Engineer: An arginine on one target helix reaches the binder's loops, sheet and helix. The target is a DUF4176 domain-containing protein from Clostridiaceae, and its partner is a 94-residue minibinder.

Target: MELLPLGSIVILKGGFKKLMIIGRKIVQGENKEFYDYLGCLYPEGDIGEEYKFIFNNKDVDKIIFRGYEDEEDEAFKKAIDRIKDIDI

Starting binder: GKIPRRLPKDLEMIRIALAPNDPDSDDFQVIVVDAKTGEVLATYDVDEDDDLSEIIKEALKVAMKAADGRKYGVLITLAKLDENGEFVPYNPNQ

In silico complex, binder last:
Amino acid sequence: MELLPLGSIVILKGGFKKLMIIGRKIVQGENKEFYDYLGCLYPEGDIGEEYKFIFNNKDVDKIIFRGYEDEEDEAFKKAIDRIKDIDI
Amino acid sequence: GKIPRRLPKDLEMIRIALAPNDPDSDDFQVIVVDAKTGEVLATYDVDEDDDLSEIIKEALKVAMKAADGRKYGVLITLAKLDENGEFVPYNPNQ
């Protein structure tokens, strides 16, 4: 599954709260793994780091809204394809 | 499969910005930036012959050192270049 655009709203497997994608390709330093997405609660927005989640495409159950896509989104995805499967 | 994780409270955020040199080339810079201050911590030039994985590993070590034992996250972003080659944040009205 291709990376969803920023601003996409999703529901994760096992949950029913909407999350909004606000970042893509994030590493949490302690575990040194890339996650596909950084999400915040919808509609609350950015109310603090403890209310943000990191997750992957396989964790997504439903796509409620697919965000905006253009040539800048394509450029981002092209660039990050070069760092796919990096393990540090 | 892994379950979604909440981010730690008071997480330090560091950005690894990918900044294309030209719209039509695969050459770009990798720039390590402290997300709160905007301070550039390191810059790497990348072309088709470079090992991007090794460059990203070095960038992540810079992020780890800057975090100085604190919990941190690294977010990959895309930076934009203006007509003078200066990095600017994304702004659809610029």
């Amino acid at each position: 599954m291709e990376l969803l655009p920023l601003g996409s709203i999703v529901i994760l497997k096992g949950g029913f709260k909407k999350l909004m994608i606000i970042g893509r390709k994030i590493v949490q330093g302690e575990n040194k793994e890339f996650y596909d997405y950084l999400g915040c609660l919808y509609p609350e927005g950015d109310i603090g780091e403890e209310y943000k989640f990191i997750f992957n495409n396989k964790d997504v159950d439903k796509i409620i809204f697919r965000g905006y896509e253009d040539e800048e989104d394509e450029a981002f995805k092209k660039a990050i394809d070069r760092i796919k499967d990096i393990d540090i | 499969g892994k379950i979604p994780r909440r981010l730690p409270k008071d997480l330090e955020m560091i950005r690894i910005a990918l900044a294309p040199n030209d719209p039509d080339s695969d050459d770009f810079q990798v720039i390590v930036v402290d997300a709160k201050t905007g301070e550039v911590l390191a810059t790497y030039d990348v072309d088709e012959d470079d090992d991007l994985s090794e460059i990203i590993k070095e960038a992540l070590k810079v992020a780890m050192k800057a975090a100085d034992g604190r919990k941190y996250g690294v977010l990959i972003t895309l930076a934009k270049l203006d007509e003078n080659g200066e990095f600017v944040p994304y702004n659809p009205n610029q």

Analyst: That is target Arg82. Every structure and binding outcome here is computed rather than measured.

Engineer: Take the start as the working design, and imagine aspartate in place of its Ser53. How would affinity compare?

Analyst: Predicted affinity is lower, so serine stays. This helix residue grazes target Ile86, and the variant has no reliable pose. A charge may be unwelcome beside that hydrophobic side chain.

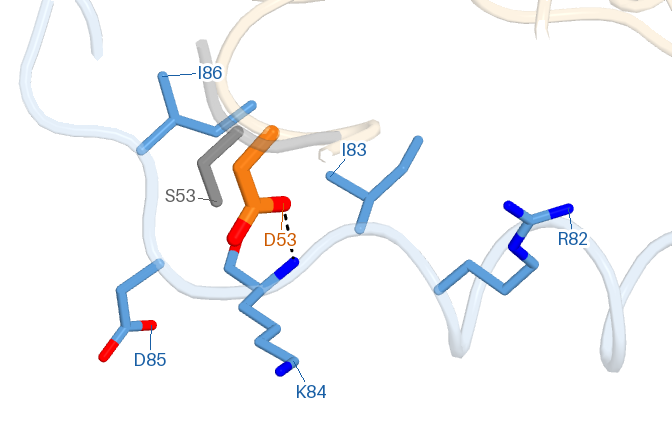
Aspartate in place of Ser53 near target Arg82 through Ile86, with the old side chain gray, the new one orange and target residues blue. Only one of the repeated predictions is pictured each time, with dashes for its possible hydrogen bonds; the text follows the consensus of the predictions, so the two can differ.

Engineer: Does serine in place of Thr77 improve binding, or is it a liability?

Analyst: It's a predicted liability, and is dropped. Thr77, on the binder's fourth strand, only brushes target Phe76, which hardly explains why the pose becomes uncertain. Threonine's stronger preference for strands may matter.

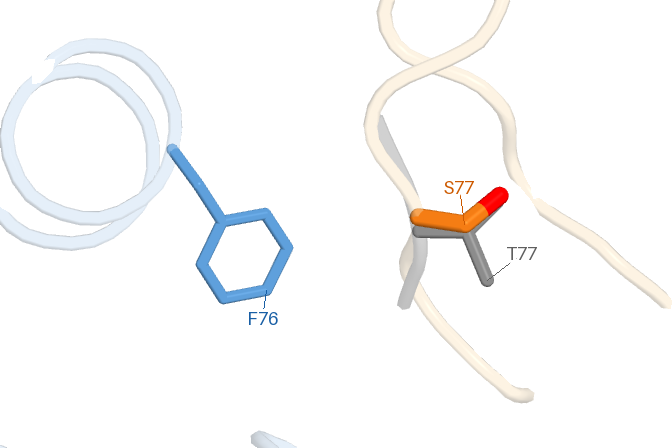
Serine in place of Thr77, beside target Phe76.

Engineer: Is binding gained or reduced with glutamate in place of Tyr72?

Analyst: Reduced, by prediction, so we keep tyrosine. It lies against target Gly29, and their backbones hydrogen-bond. Glutamate leaves the pose in doubt, perhaps because it cannot cover a glycine as a flat ring can.

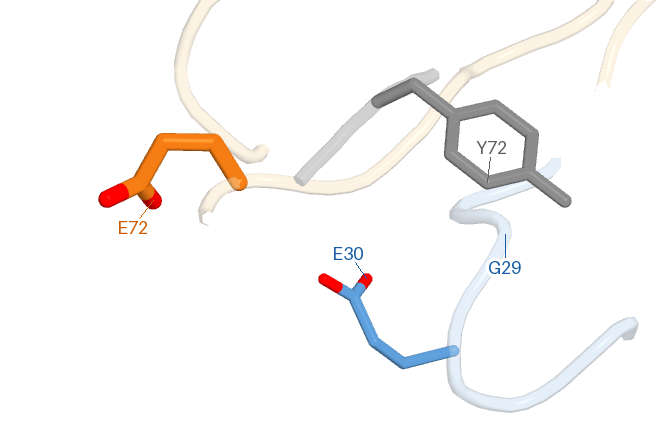
Glutamate in place of Tyr72, overlaid on the earlier pose near target Gly29 and Glu30.

Engineer: What's the likely effect of alanine in place of Leu7?

Analyst: A loss in predicted binding, so leucine remains. From a binder loop, it nestles against target Leu38, Lys52 and Ile54, with a backbone hydrogen bond to Lys52. Alanine is probably too short to fill that space, and no dependable pose emerges.

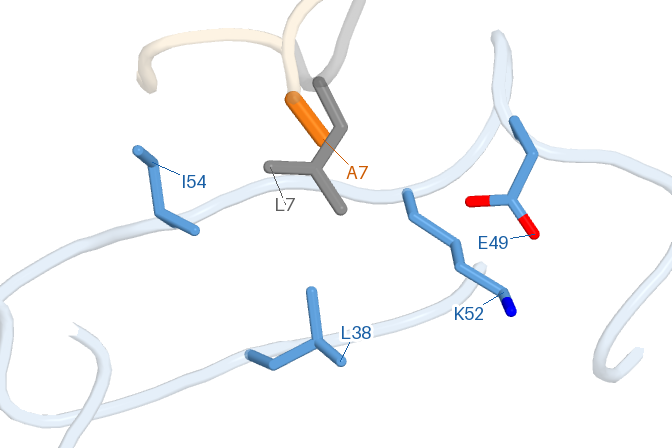
Alanine in place of Leu7, among target Leu38, Glu49, Lys52 and Ile54.

Engineer: Is tyrosine in place of Lys71 a gain-of-affinity change?

Analyst: No, it reduces modelled affinity and is set aside. This loop lysine lightly touches target Glu30, while the variant cannot be placed with confidence. Losing the attraction between opposite charges may contribute.

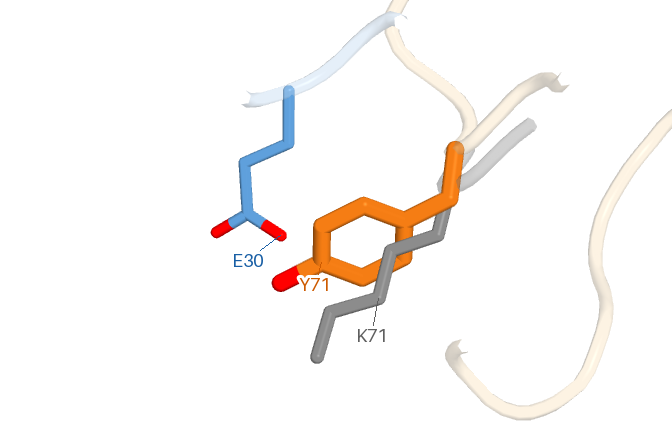
Tyrosine in place of Lys71, near target Glu30.

Engineer: Suppose the only change is aspartate in place of Ile76. How does affinity compare?

Analyst: It is computed to be lower, so isoleucine stays. On the fourth strand, Ile76 pairs its backbone with target Lys25 and rests against Lys25 and Phe34. Aspartate gives no trustworthy pose, plausibly because burying a charge there is costly.

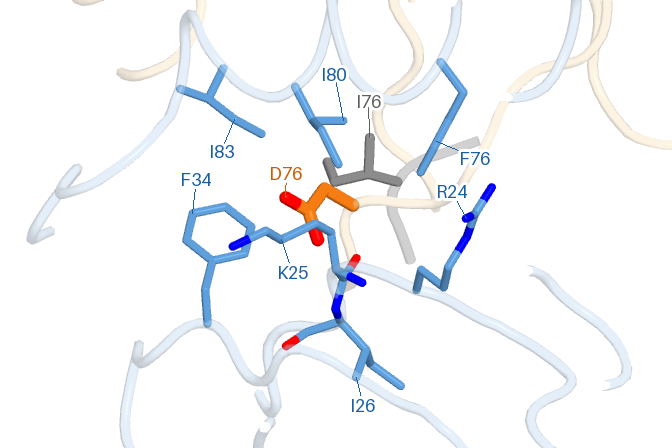
Aspartate in place of Ile76, overlaid on the earlier pose near target Lys25, Phe34, Phe76 and Ile80.

Engineer: Do leucine in place of Val74 and glycine in place of Leu78 together help or hurt?

Analyst: They hurt predicted binding, and neither is kept. Binder Val74 pairs its backbone with target Val27, and binder Leu78 leans on target Phe76. With both changed, the pose is uncertain. Glycine could loosen the strand, but this round cannot assign blame.

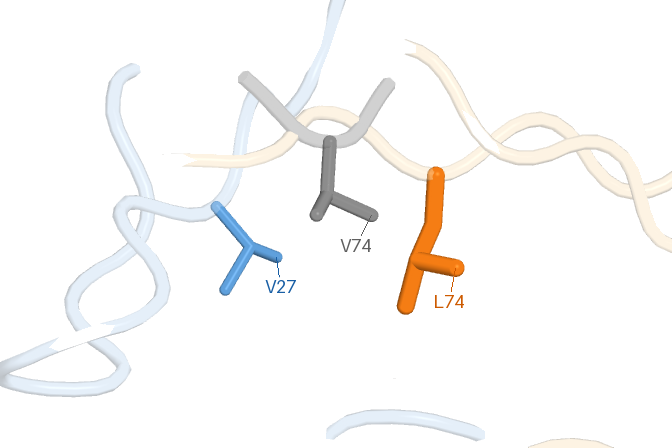
Leucine in place of Val74, beside target Val27.

Engineer: Is binding gained or reduced with alanine in place of Gly73?

Analyst: Gained, by a large predicted margin, and this becomes the working design. Glycine skims target Val27 and Gln28, whereas alanine settles against Ile26. Its methyl group probably fills a gap and steadies the fourth strand. Elsewhere, binder Lys9 picks up target Glu50, while binder Pro8 and Leu18 lose their packing against Gln28 and Ala79, respectively.

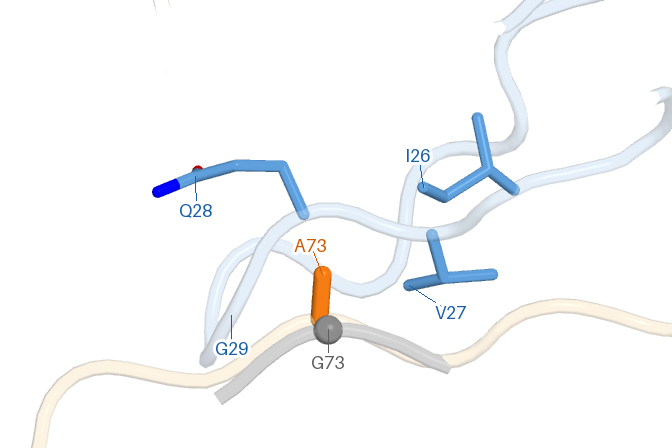
Alanine in place of Gly73, alongside target Ile26 through Gly29.

Engineer: What should we expect from phenylalanine in place of Pro4 with asparagine in place of Lys9?

Analyst: Weaker predicted binding, so both are dropped. These loop positions keep their target partners, Leu12 and Phe53 for position 4 and Glu50 for position 9, and binder Ile3 adds a contact with target Lys13. The contacts don't explain the loss.

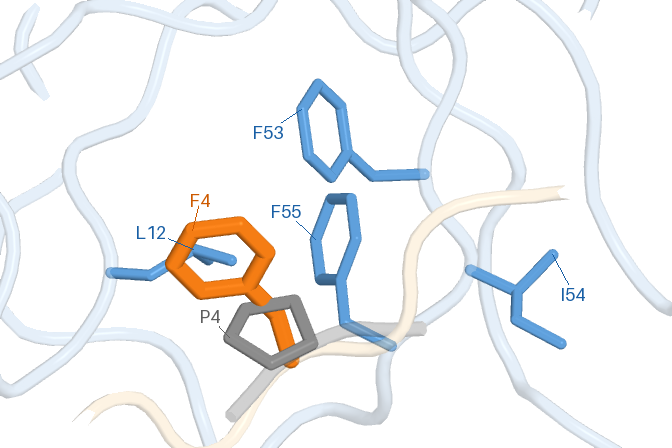
Phenylalanine in place of Pro4, near target Leu12, Phe53, Ile54 and Phe55.

Engineer: With Ala73 present, does alanine in place of Leu7 raise affinity?

Analyst: No, predicted affinity falls steeply, and Leu7 stays. Again, a leucine seated against target Leu38, Lys52 and Ile54 gives way to an unreliable pose. The improved strand apparently cannot make up for this anchor.

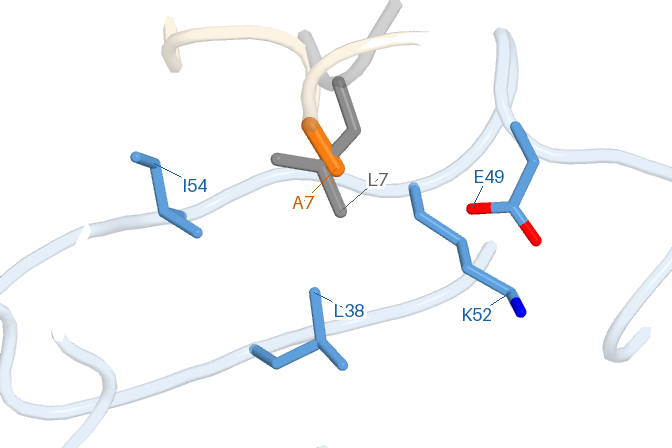
Alanine in place of Leu7, with target Leu38, Glu49, Lys52 and Ile54.

Engineer: Picture the working design with asparagine in place of Arg6. How would it compare?

Analyst: It has lower expected affinity, so arginine is retained. Arg6 hydrogen-bonds to the backbone of target Glu50 and lies against Glu50 and Phe53. Asparagine, probably too short, holds no lasting contact. The pose shifts: binder Lys2 pairs with the backbone of target Phe16 and Lys17, while binder Pro4 loses Phe53 and Arg5 loses Ile54.

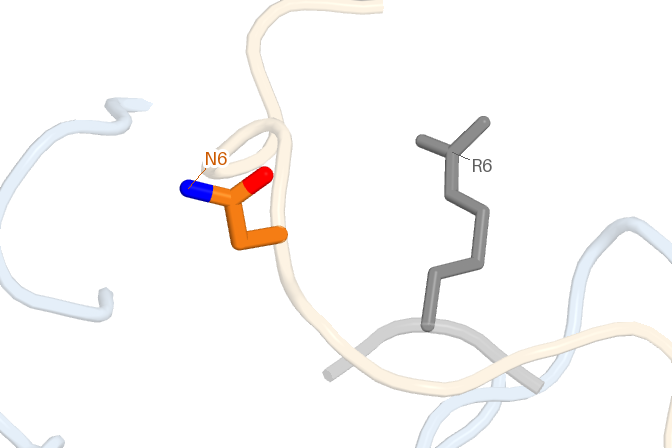
Asparagine in place of Arg6, with the old binder overlaid on the new pose.

Engineer: Is phenylalanine in place of Met13 an improvement or a liability?

Analyst: A liability in the prediction, so methionine stays. From the first strand, it just reaches target Ile26 and Glu49, while phenylalanine presses against both and Leu38. Added contact doesn't explain a loss, though the rigid ring might crowd binder Leu7, which also uses Leu38.

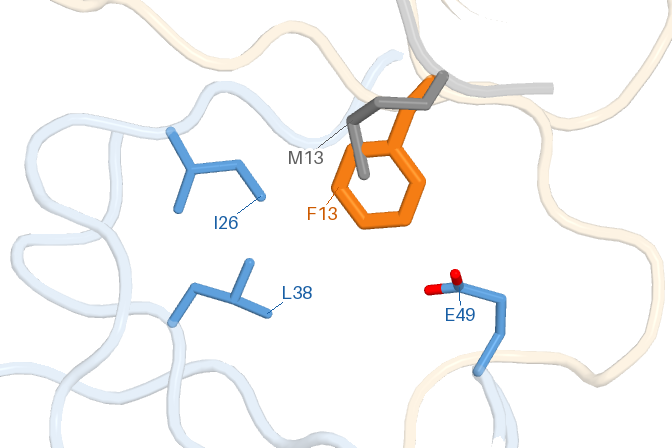
Phenylalanine in place of Met13, near target Ile26, Leu38 and Glu49.

Engineer: Is binding gained or reduced with isoleucine in place of Val46?

Analyst: Neither; predicted binding is about the same, and we keep valine. Either residue on the third strand only grazes target Arg82, so the extra carbon seems to have little to do.

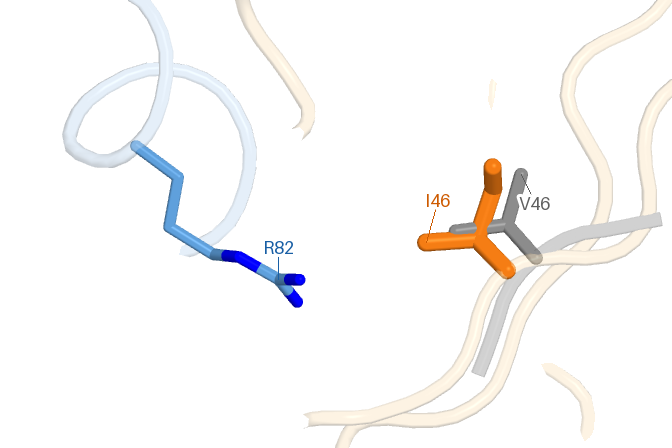
Isoleucine in place of Val46, near target Arg82.

Engineer: What's the likely effect of serine in place of Ile3 plus glutamate in place of Met64?

Analyst: A predicted gain, and both enter the working design. On the binder's helix, Met64 hardly meets target Lys32, whereas Glu64 forms a salt bridge with it. Ile3 has no stable contact, while Ser3 brushes target Tyr35. Binder Pro4 trades target Phe53 for Phe55 and Asp59, and binder Leu11 gains Glu49. The charge pair is a plausible cause, but neither change appears alone.

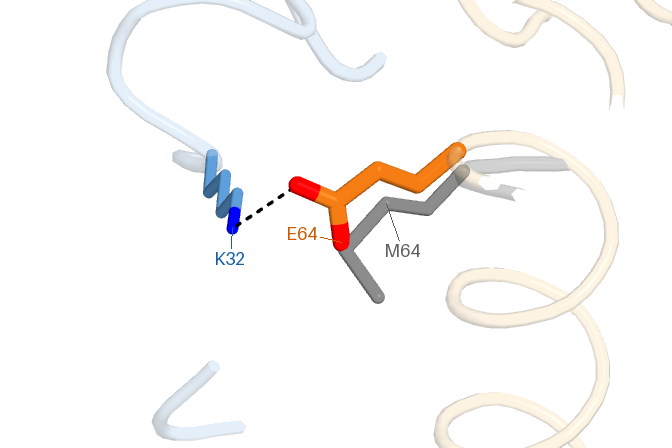
Glutamate in place of Met64, beside target Lys32.

Engineer: Is alanine in place of Leu78 a gain-of-affinity change?

Analyst: Yes, computed affinity improves, and alanine is carried forward. Leucine rests on target Ala75 and Phe76, while alanine only skims Phe76. Binder Ile76 now packs against that ring, although binder Leu11 loses target Glu49. A smaller side chain may let the strand seat better. Glycine here was part of a losing pair, but it is more flexible and came with another change.

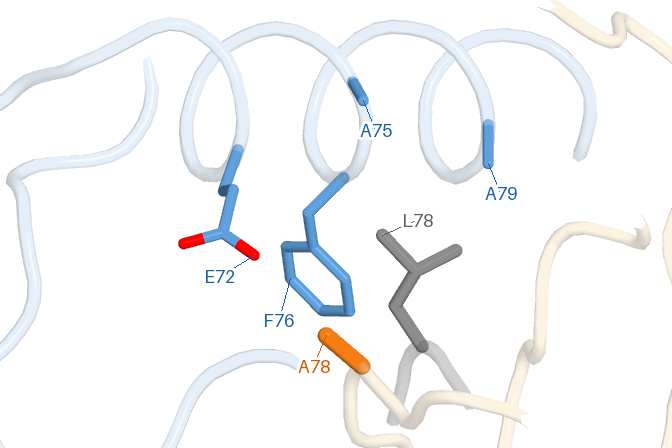
Alanine in place of Leu78, near target Glu72, Ala75, Phe76 and Ala79.

Engineer: Imagine only aspartate in place of Pro8. How would affinity compare?

Analyst: Predicted affinity is roughly unchanged, so proline stays. Both loop residues sit at the fringe of target Glu49 and Glu50, perhaps too loosely for charge to matter. Binder Arg5 gains packing against target Gln28, while binder Ser53 loses it against Ile86.

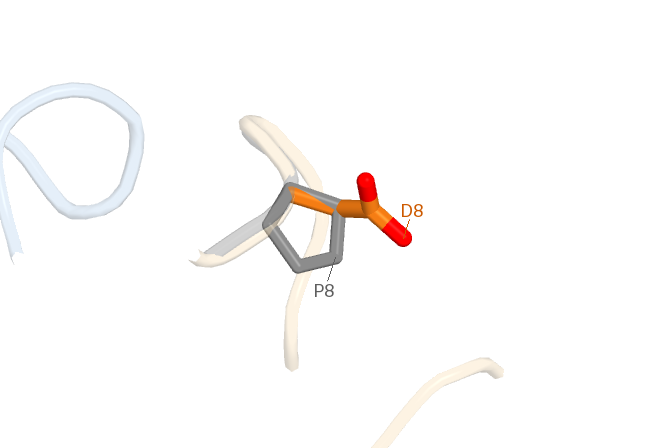
Aspartate in place of Pro8 on the binder.

Engineer: Which design ranks highest overall?

Analyst: The one carrying Ser3, Glu64, Ala73 and Ala78. Its predicted binding is far better than the start's, with a confidently modelled interface.

Final binder: GKSPRRLPKDLEMIRIALAPNDPDSDDFQVIVVDAKTGEVLATYDVDEDDDLSEIIKEALKVAEKAADGRKYAVLITAAKLDENGEFVPYNPNQ

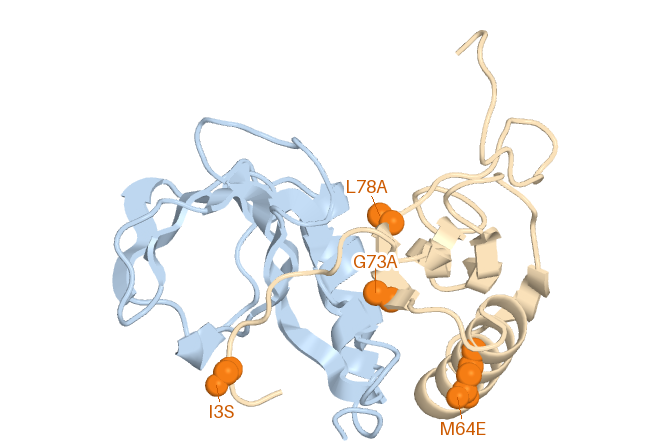
The whole final complex, with the target pale blue, the binder pale orange and side chains that differ from the start as orange spheres.

Engineer: What does this target want from a binder?

Analyst: The predictions favor a strand whose positions 72, 74 and 76 pair with the backbone of target Gly29, Val27 and Lys25. Along it they prefer tyrosine at 72, alanine at 73 against target Ile26, hydrophobic isoleucine at 76, threonine at 77 and a small alanine at 78. In the binder's early loop, they favor a long arginine at 6 and a bulky leucine at 7. Glu64 opposite target Lys32 is favored too, at least alongside Ser3, while binder loop backbones and Leu52 hold target Arg82.

They argue against acidic residues at binder positions 53, 72 and 76, shortened side chains at 6 and 7, and aromatic rings at 13 and 71.